A helical minibinder on the monooxygenase component MmoB/DmpM

The surface covered by the binder is built from strands and adjoining loops of MmoB/DmpM, a monooxygenase component from Bacillales. It offers hydrophobic side chains, exposed backbone groups and several arginines. All structures and effects on binding described here come from computer modelling, and none is measured.

Target sequence, possibly one domain of the protein: MANERVKLVGPVVRDPELAEALVAAIEADNPGVEVFVDDRGGYIRIHTPQRCRITRKSLQEALGRPITLSRIEPELVSFAGRIRYIGDDEVLFYLERED

Starting binder, 82 residues: HKEYYELDEDSPVYKKAADKVFLVIGSLKKRARRLGLSPKEVRKIYEKKVRKIAKEYGYNEEELLNEFEEYFENMLYLLSRQ

Structure prediction before any mutation:
């Protein structure tokens, strides 16, 4: 029974190249999950229901160059949900109380 | 009389206002990092700018601030890491 909005989580960025790479990485790292993209010119929201996982490997592949997640973080305008880093290999956006 | 638009993510008015709020968040994040602004200073500037946007687009100031509070607090979190 679909009767309520599912909480969306994920990053907000301004750079279109980074946004495109993030979409590709999120699709690769969250198989079977619908990705919502809201591009308004001033910012781009890239969100998934409940949980959004991004790995350095997938993002690096999408960008076509070596990266570190710590170098990507300054390009985030903000995000929805909570954020957790697993080393420099993975970032997770998630709902409260994921413990 | 003061009548305000309802917050509706699908409305053109909301989309324009939200775009401006996110531009404020992004530009203020960069400025705060560069100048070493405290969280209090950042919030003061942010709220002033968002209240102006609310007036411009016909929204209640407190409602617009509440609408974007999560994004603002998450921006402050990102600043604390950098």
């Amino acid at each position: 029974m679909a009767n309520e909005r599912v909480k969306l989580v994920g990053p907000v960025v301004r750079d279109p190249e980074l946004a495109e790479a993030l979409v590709a990485a999120i699709e690769a790292d969250n198989p079977g999950v619908e990705v919502f993209v809201d591009d308004r010119g001033g910012y781009i929201r890239i969100h998934t229901p409940q949980r959004c996982r991004i790995t350095r490997k997938s993002l690096q592949e999408a960008l076509g160059r070596p990266i570190t997640l710590s170098r990507i973080e300054p390009e985030l305008v903000s995000f929805a949900g909570r954020i957790r880093y697993i080393g420099d290999d993975e970032v997770l956006f998630y709902l409260e109380r994921e413990d | 009389h003061k009548e305000y638009y309802e917050l509706d993510e699908d409305s053109p008015v909301y989309k324009k206002a939200a775009d401006k709020v996110f531009l404020v968040i992004g530009s203020l994040k960069k400025r705060a990092r560069r100048l070493g602004l405290s969280p209090k200073e950042v919030r003061k500037i942010y709220e002033k700018k968002v209240r102006k946007i609310a007036k411009e687009y016909g929204y209640n100031e407190e409602e617009l601030l509440n609408e974007f509070e999560e994004y603002f607090e998450n921006m402050l979190y990102l600043l604390s890491r950098q």

The binder's first helix runs past target Arg40, Tyr43 and Val12, while its third lies along target Glu73 to Ile83. Each round mutates the best design so far and is judged against it.

In round 1, Ala18→Arg + Leu78→Pro is predicted to be severely detrimental to binding. No reliable complex emerges. Binder Leu78, in the third helix, had rested against target Glu73, Leu76, Ser78 and Phe79, and proline probably distorts that helix. Arg18, in the first helix, may also repel target Arg40.

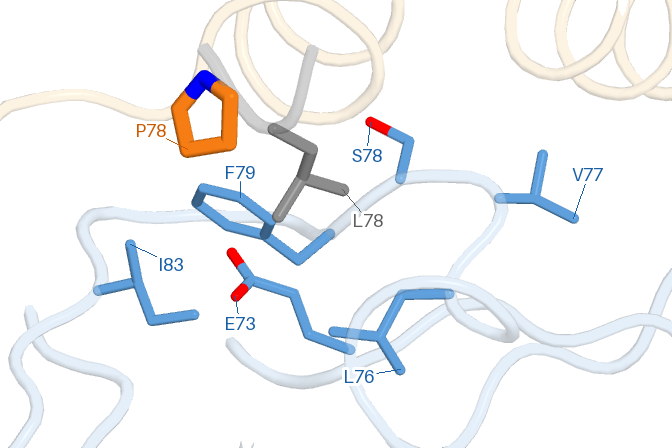
Leu78→Pro, overlaid on the earlier pose near target Glu73, Leu76, Ser78 and Phe79, with the old side chain gray, the new one orange and target residues blue. Throughout, dashed lines are the polar contacts of just the one model drawn; only those that persist from model to model count as bonds in the text.

Assuming the binder acquires Phe22→Ala + Leu78→Lys in round 2, the complex is expected to be far less stable. The model again cannot place the binder with confidence. Alanine removes the first-helix ring that covered target Val12, Tyr43 and Arg45, and lysine brings a charge to a largely nonpolar contact. Either could be responsible.

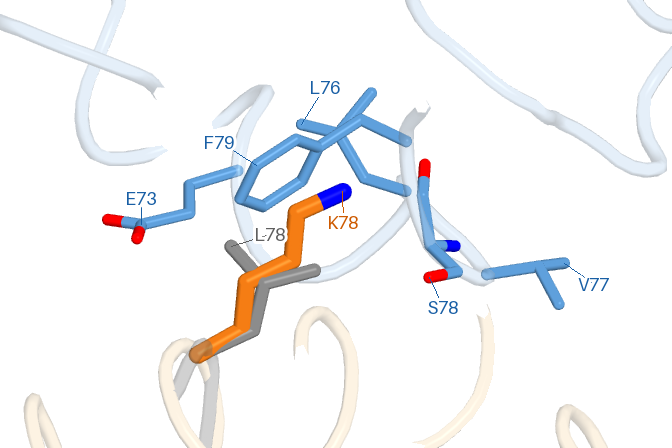
Leu78→Lys, overlaid on the earlier pose near target Leu76, Ser78 and Phe79.

For round 3, Met75→Ile + Tyr77→Phe, the predicted binding outlook is negative. In the third helix, Ile75 sits more firmly against target Ser78 than methionine did, but Phe77 keeps target Ile83 while losing Phe79. Binder Leu78 and Arg81 also lose some packing, suggesting that the helix seats less well.

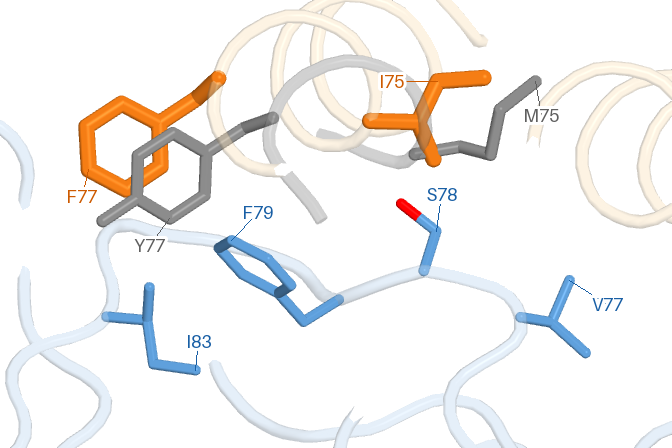
Tyr77→Phe + Met75→Ile, with target Ser78, Phe79 and Ile83.

Applied in round 4, Ala18→Glu + Lys30→Glu is predicted to benefit binding. Where alanine only grazed the target, Glu18 forms salt bridges with its Arg40 and Arg45, and neighbouring binder Asp19 now pairs with Arg40 too. Position 30, further along the helix, has no lasting contact in either form, so charge pairing at 18 is the likelier cause. Both mutations are carried forward.

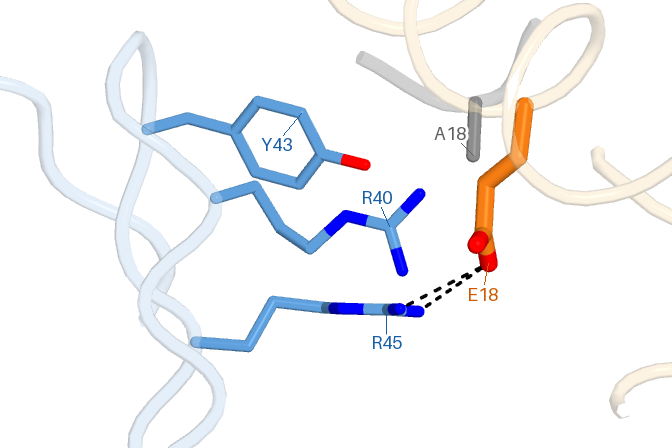
Ala18→Glu, with target Arg40, Tyr43 and Arg45.

With Tyr71→Asp + Leu78→Lys in round 5, the modelled complex becomes much less stable. No convincing arrangement remains. Binder Tyr71, in the third helix, had lain against target Val12, His47, Phe79 and Ala80. Aspartate is too small and polar to replace that ring, although Lys78 could account for the loss as well.

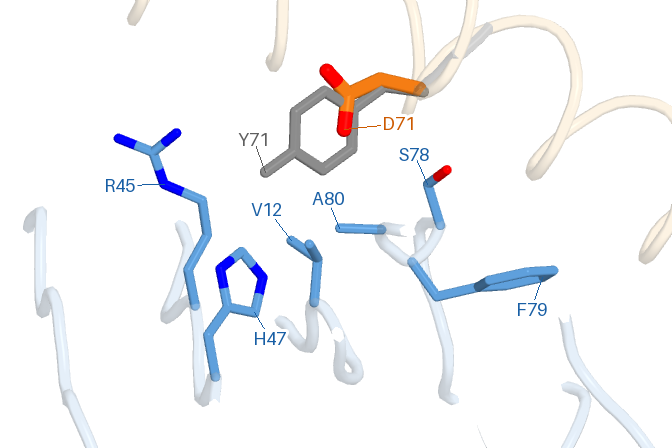
Tyr71→Asp, overlaid on the earlier pose near target Val12, His47, Phe79 and Ala80.

The computed outlook for round 6, Glu70→Asp + Tyr77→Phe, is roughly neutral, and the pair is not kept. The shorter Asp70, in the third helix, gives up contacts with target Lys7, Ala80 and Gly81, apparently at little cost. Phe77 retains both target Phe79 and Ile83 this time, which suggests that the tyrosine hydroxyl is dispensable and points toward Ile75 in round 3.

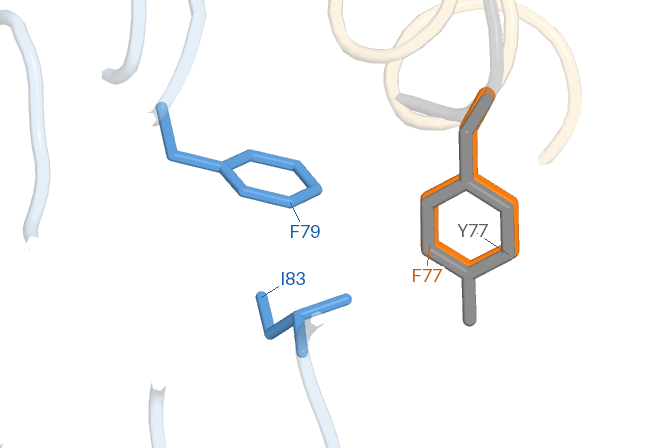
Tyr77→Phe, with target Phe79 and Ile83.

In round 7, Phe22→Met + Tyr77→Trp is predicted to improve binding. Met22 still covers target Val12 and Tyr43 but leaves Arg45, while Trp77 offers a broader ring to target Phe79 and Ile83. Binder Glu9 gains packing against target Arg5, and binder Lys29 gains a hydrogen bond to the backbone of target Glu73. Neither mutation can be credited alone, and both join the best design so far.

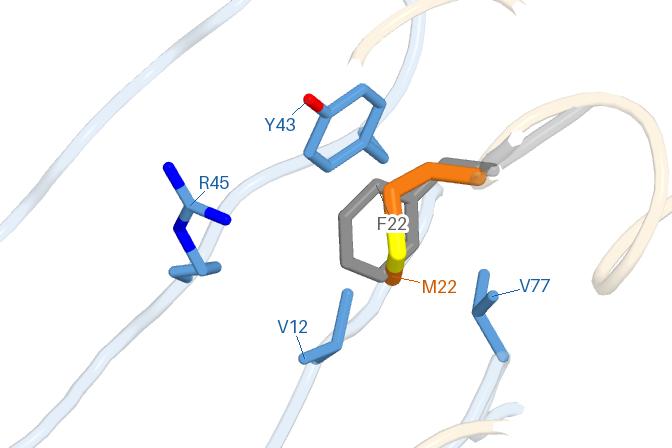
Phe22→Met, with target Val12, Tyr43 and Arg45.

If the binder takes Glu18→Tyr + Glu70→Val in round 8, a far less stable complex is expected. Tyr18 leans on target Arg40 but cannot replace the salt bridges to Arg40 and Arg45. Val70 still touches target Ala80 but loses the hydrogen bond to the Gly81 backbone. Since Asp70 shed that bond harmlessly, the missing charge at 18 is the stronger suspect.

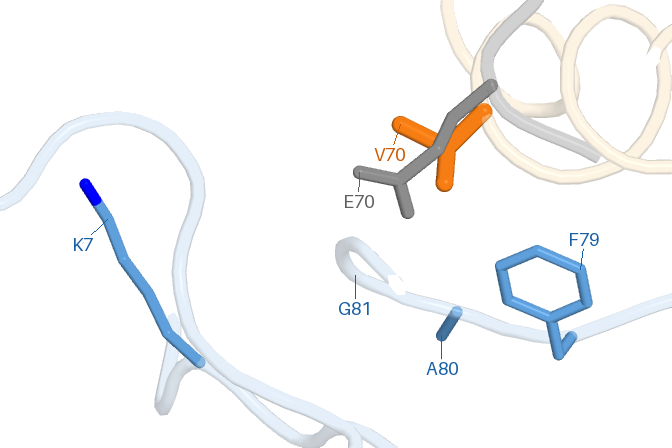
Glu70→Val, with target Lys7, Ala80 and Gly81.

Round 9, Glu9→Pro + Leu35→Glu, has a neutral predicted outlook and is not adopted. Proline removes a salt bridge from a binder loop to target Arg5, which therefore seems expendable. Position 35, in the first helix, stays clear of the target.

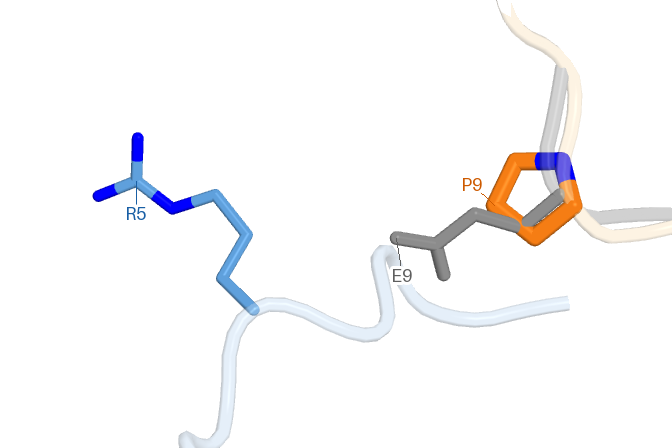
Glu9→Pro, with target Arg5.

Introduced in round 10, Glu30→Phe + Arg81→Lys is predicted to harm binding greatly. The model loses any dependable placement. Binder Arg81, in the third helix, had packed and paired with target Glu73, and lysine keeps the charge but lacks the broad guanidinium group. Glu30 had only brushed target Arg14, so these contacts do not fully explain so large a loss.

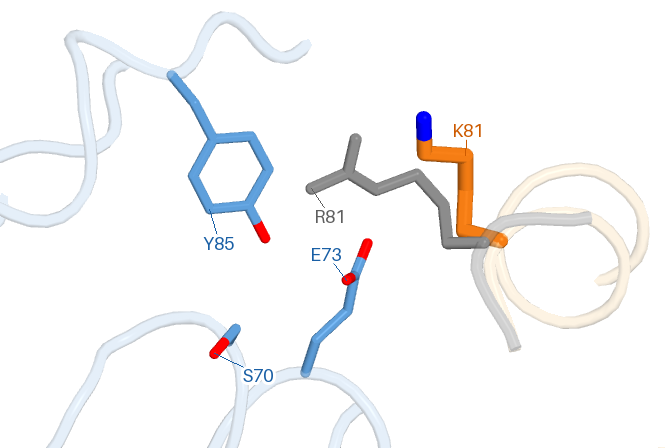
Arg81→Lys, with target Ser70, Glu73 and Tyr85.

Given Lys29→Arg + Arg81→Ala in round 11, the complex is computed to be less stable. Binder Lys29, in the first helix, had hydrogen-bonded to the backbone of target Glu73, Pro74 and Leu76, and arginine misses Pro74. Ala81 forfeits the salt bridge to target Glu73. Both changes plausibly weaken the hold on this short target helix.

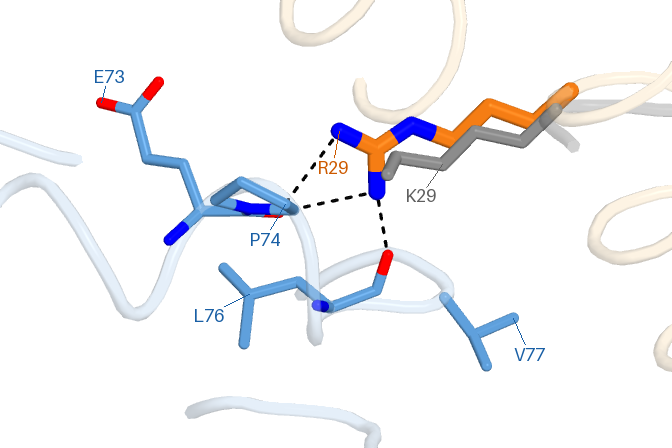
Lys29→Arg, with target Glu73, Pro74 and Leu76.

For round 12, Leu23→Phe + Glu70→Asp, the predicted outlook is essentially unchanged, and neither is retained. Position 23, in the first helix, has no persistent contact before or after. Asp70 again lets go of target Ala80 and Gly81, supporting the view that these contacts are peripheral.

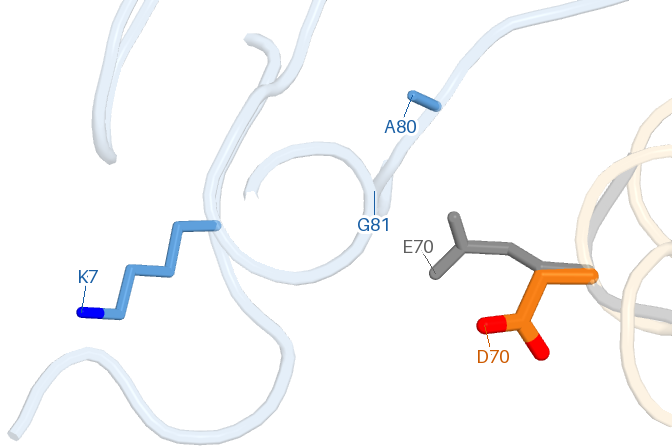
Glu70→Asp, with target Lys7, Ala80 and Gly81.

Applied in round 13, Glu70→Ile + Leu78→Phe is predicted to be detrimental to binding. Phe78 keeps leucine's partners and adds target Val77 and Ile83, while Ile70 loses the bond to target Gly81 and merely skims the surface. More contacts need not mean a better fit: the ring may crowd its site, or a branched, nonpolar residue at 70 may suit the helix poorly.

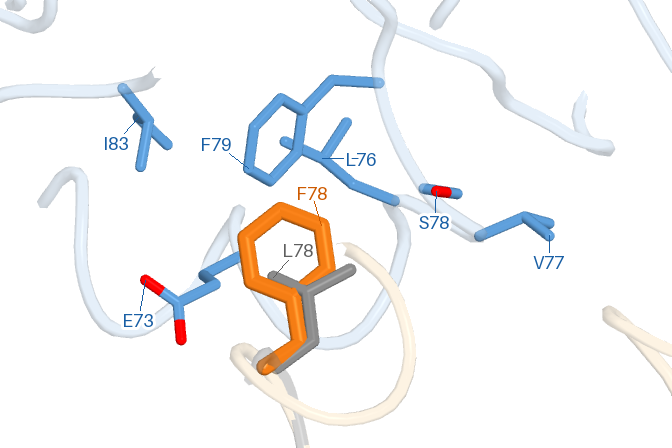
Leu78→Phe, with target Leu76, Val77, Phe79 and Ile83.

Assuming Asp10→Val + Asp19→Ser in round 14, the modelled complex is far less stable. Val10, in the binder loop, drops a salt bridge to target Arg5. Ser19 loses both the salt bridge to target Arg40 and the hydrogen bond to Tyr43. Binder Glu9 also parts from target Arg5, so charge pairing weakens at both arginines.

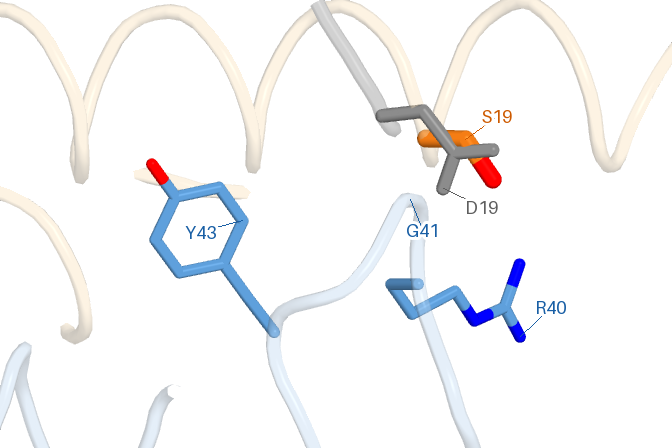
Asp19→Ser, with target Arg40, Gly41 and Tyr43.

The computed outlook for round 15, Glu9→Thr + Lys15→Arg, is neutral, so the pair is set aside. Thr9 gives up the salt bridge to target Arg5. Arg15, in the first helix, adds one to target Asp38 but, like lysine, holds a positive charge near target Arg40. The effects may be small or may cancel.

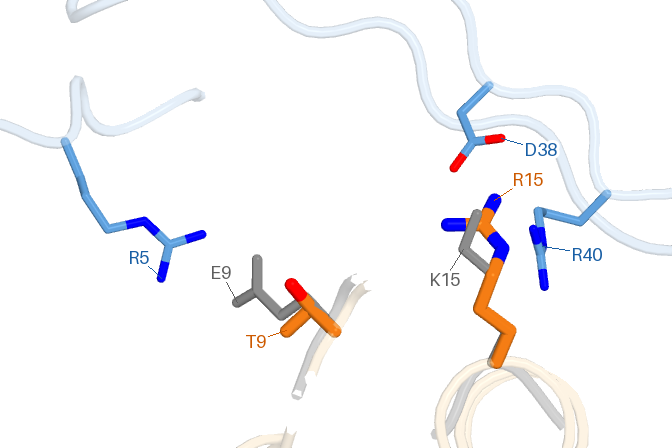
Lys15→Arg + Glu9→Thr, with target Arg5, Asp38 and Arg40.

In round 16, Glu9→Val + Asp19→Ala is predicted to be strongly detrimental. No trustworthy complex forms. Because proline and threonine were tolerated at binder position 9, the likelier cause is the loss of Asp19 and its bonds to target Arg40 and Tyr43, consistent with round 14.

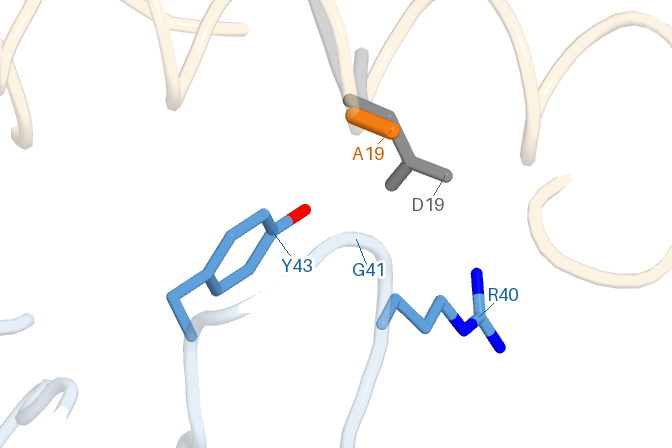
Asp19→Ala, overlaid on the earlier pose near target Arg40, Gly41 and Tyr43.

The best design overall comes from round 7 and carries Ala18→Glu + Phe22→Met + Lys30→Glu + Tyr77→Trp. Its interface is modelled with confidence, and its predicted binding is far better than that of the starting design.

Final binder: HKEYYELDEDSPVYKKAEDKVMLVIGSLKERARRLGLSPKEVRKIYEKKVRKIAKEYGYNEEELLNEFEEYFENMLWLLSRQ

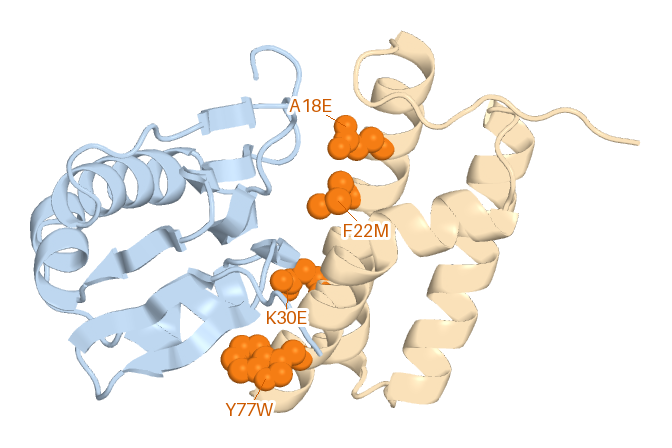
The final complex, with the target pale blue, the binder pale orange and side chains that differ from the start as orange spheres.

The predictions favor a binder that joins charge pairing to well-fitted hydrophobic packing, although paired mutations leave individual contributions uncertain. On the first helix, they favor acidic Glu18 and Asp19 facing target Arg40, Arg45 and Tyr43, a substantial nonpolar residue such as Met22 over target Val12, and Lys29 reaching the target backbone. On the third, they favor Tyr71, an aromatic residue such as Trp77, and Leu78 around target Phe79, with Arg81 paired to target Glu73.

Binder positions 9, 23 and 35 appear tolerant, and 70 accepts either acid, whereas designs with valine or isoleucine there fare worse. The predictions disfavor removing the acids at 18 and 19, shrinking 22 or 71, replacing Arg81, and putting proline, lysine or a bulky ring at 78.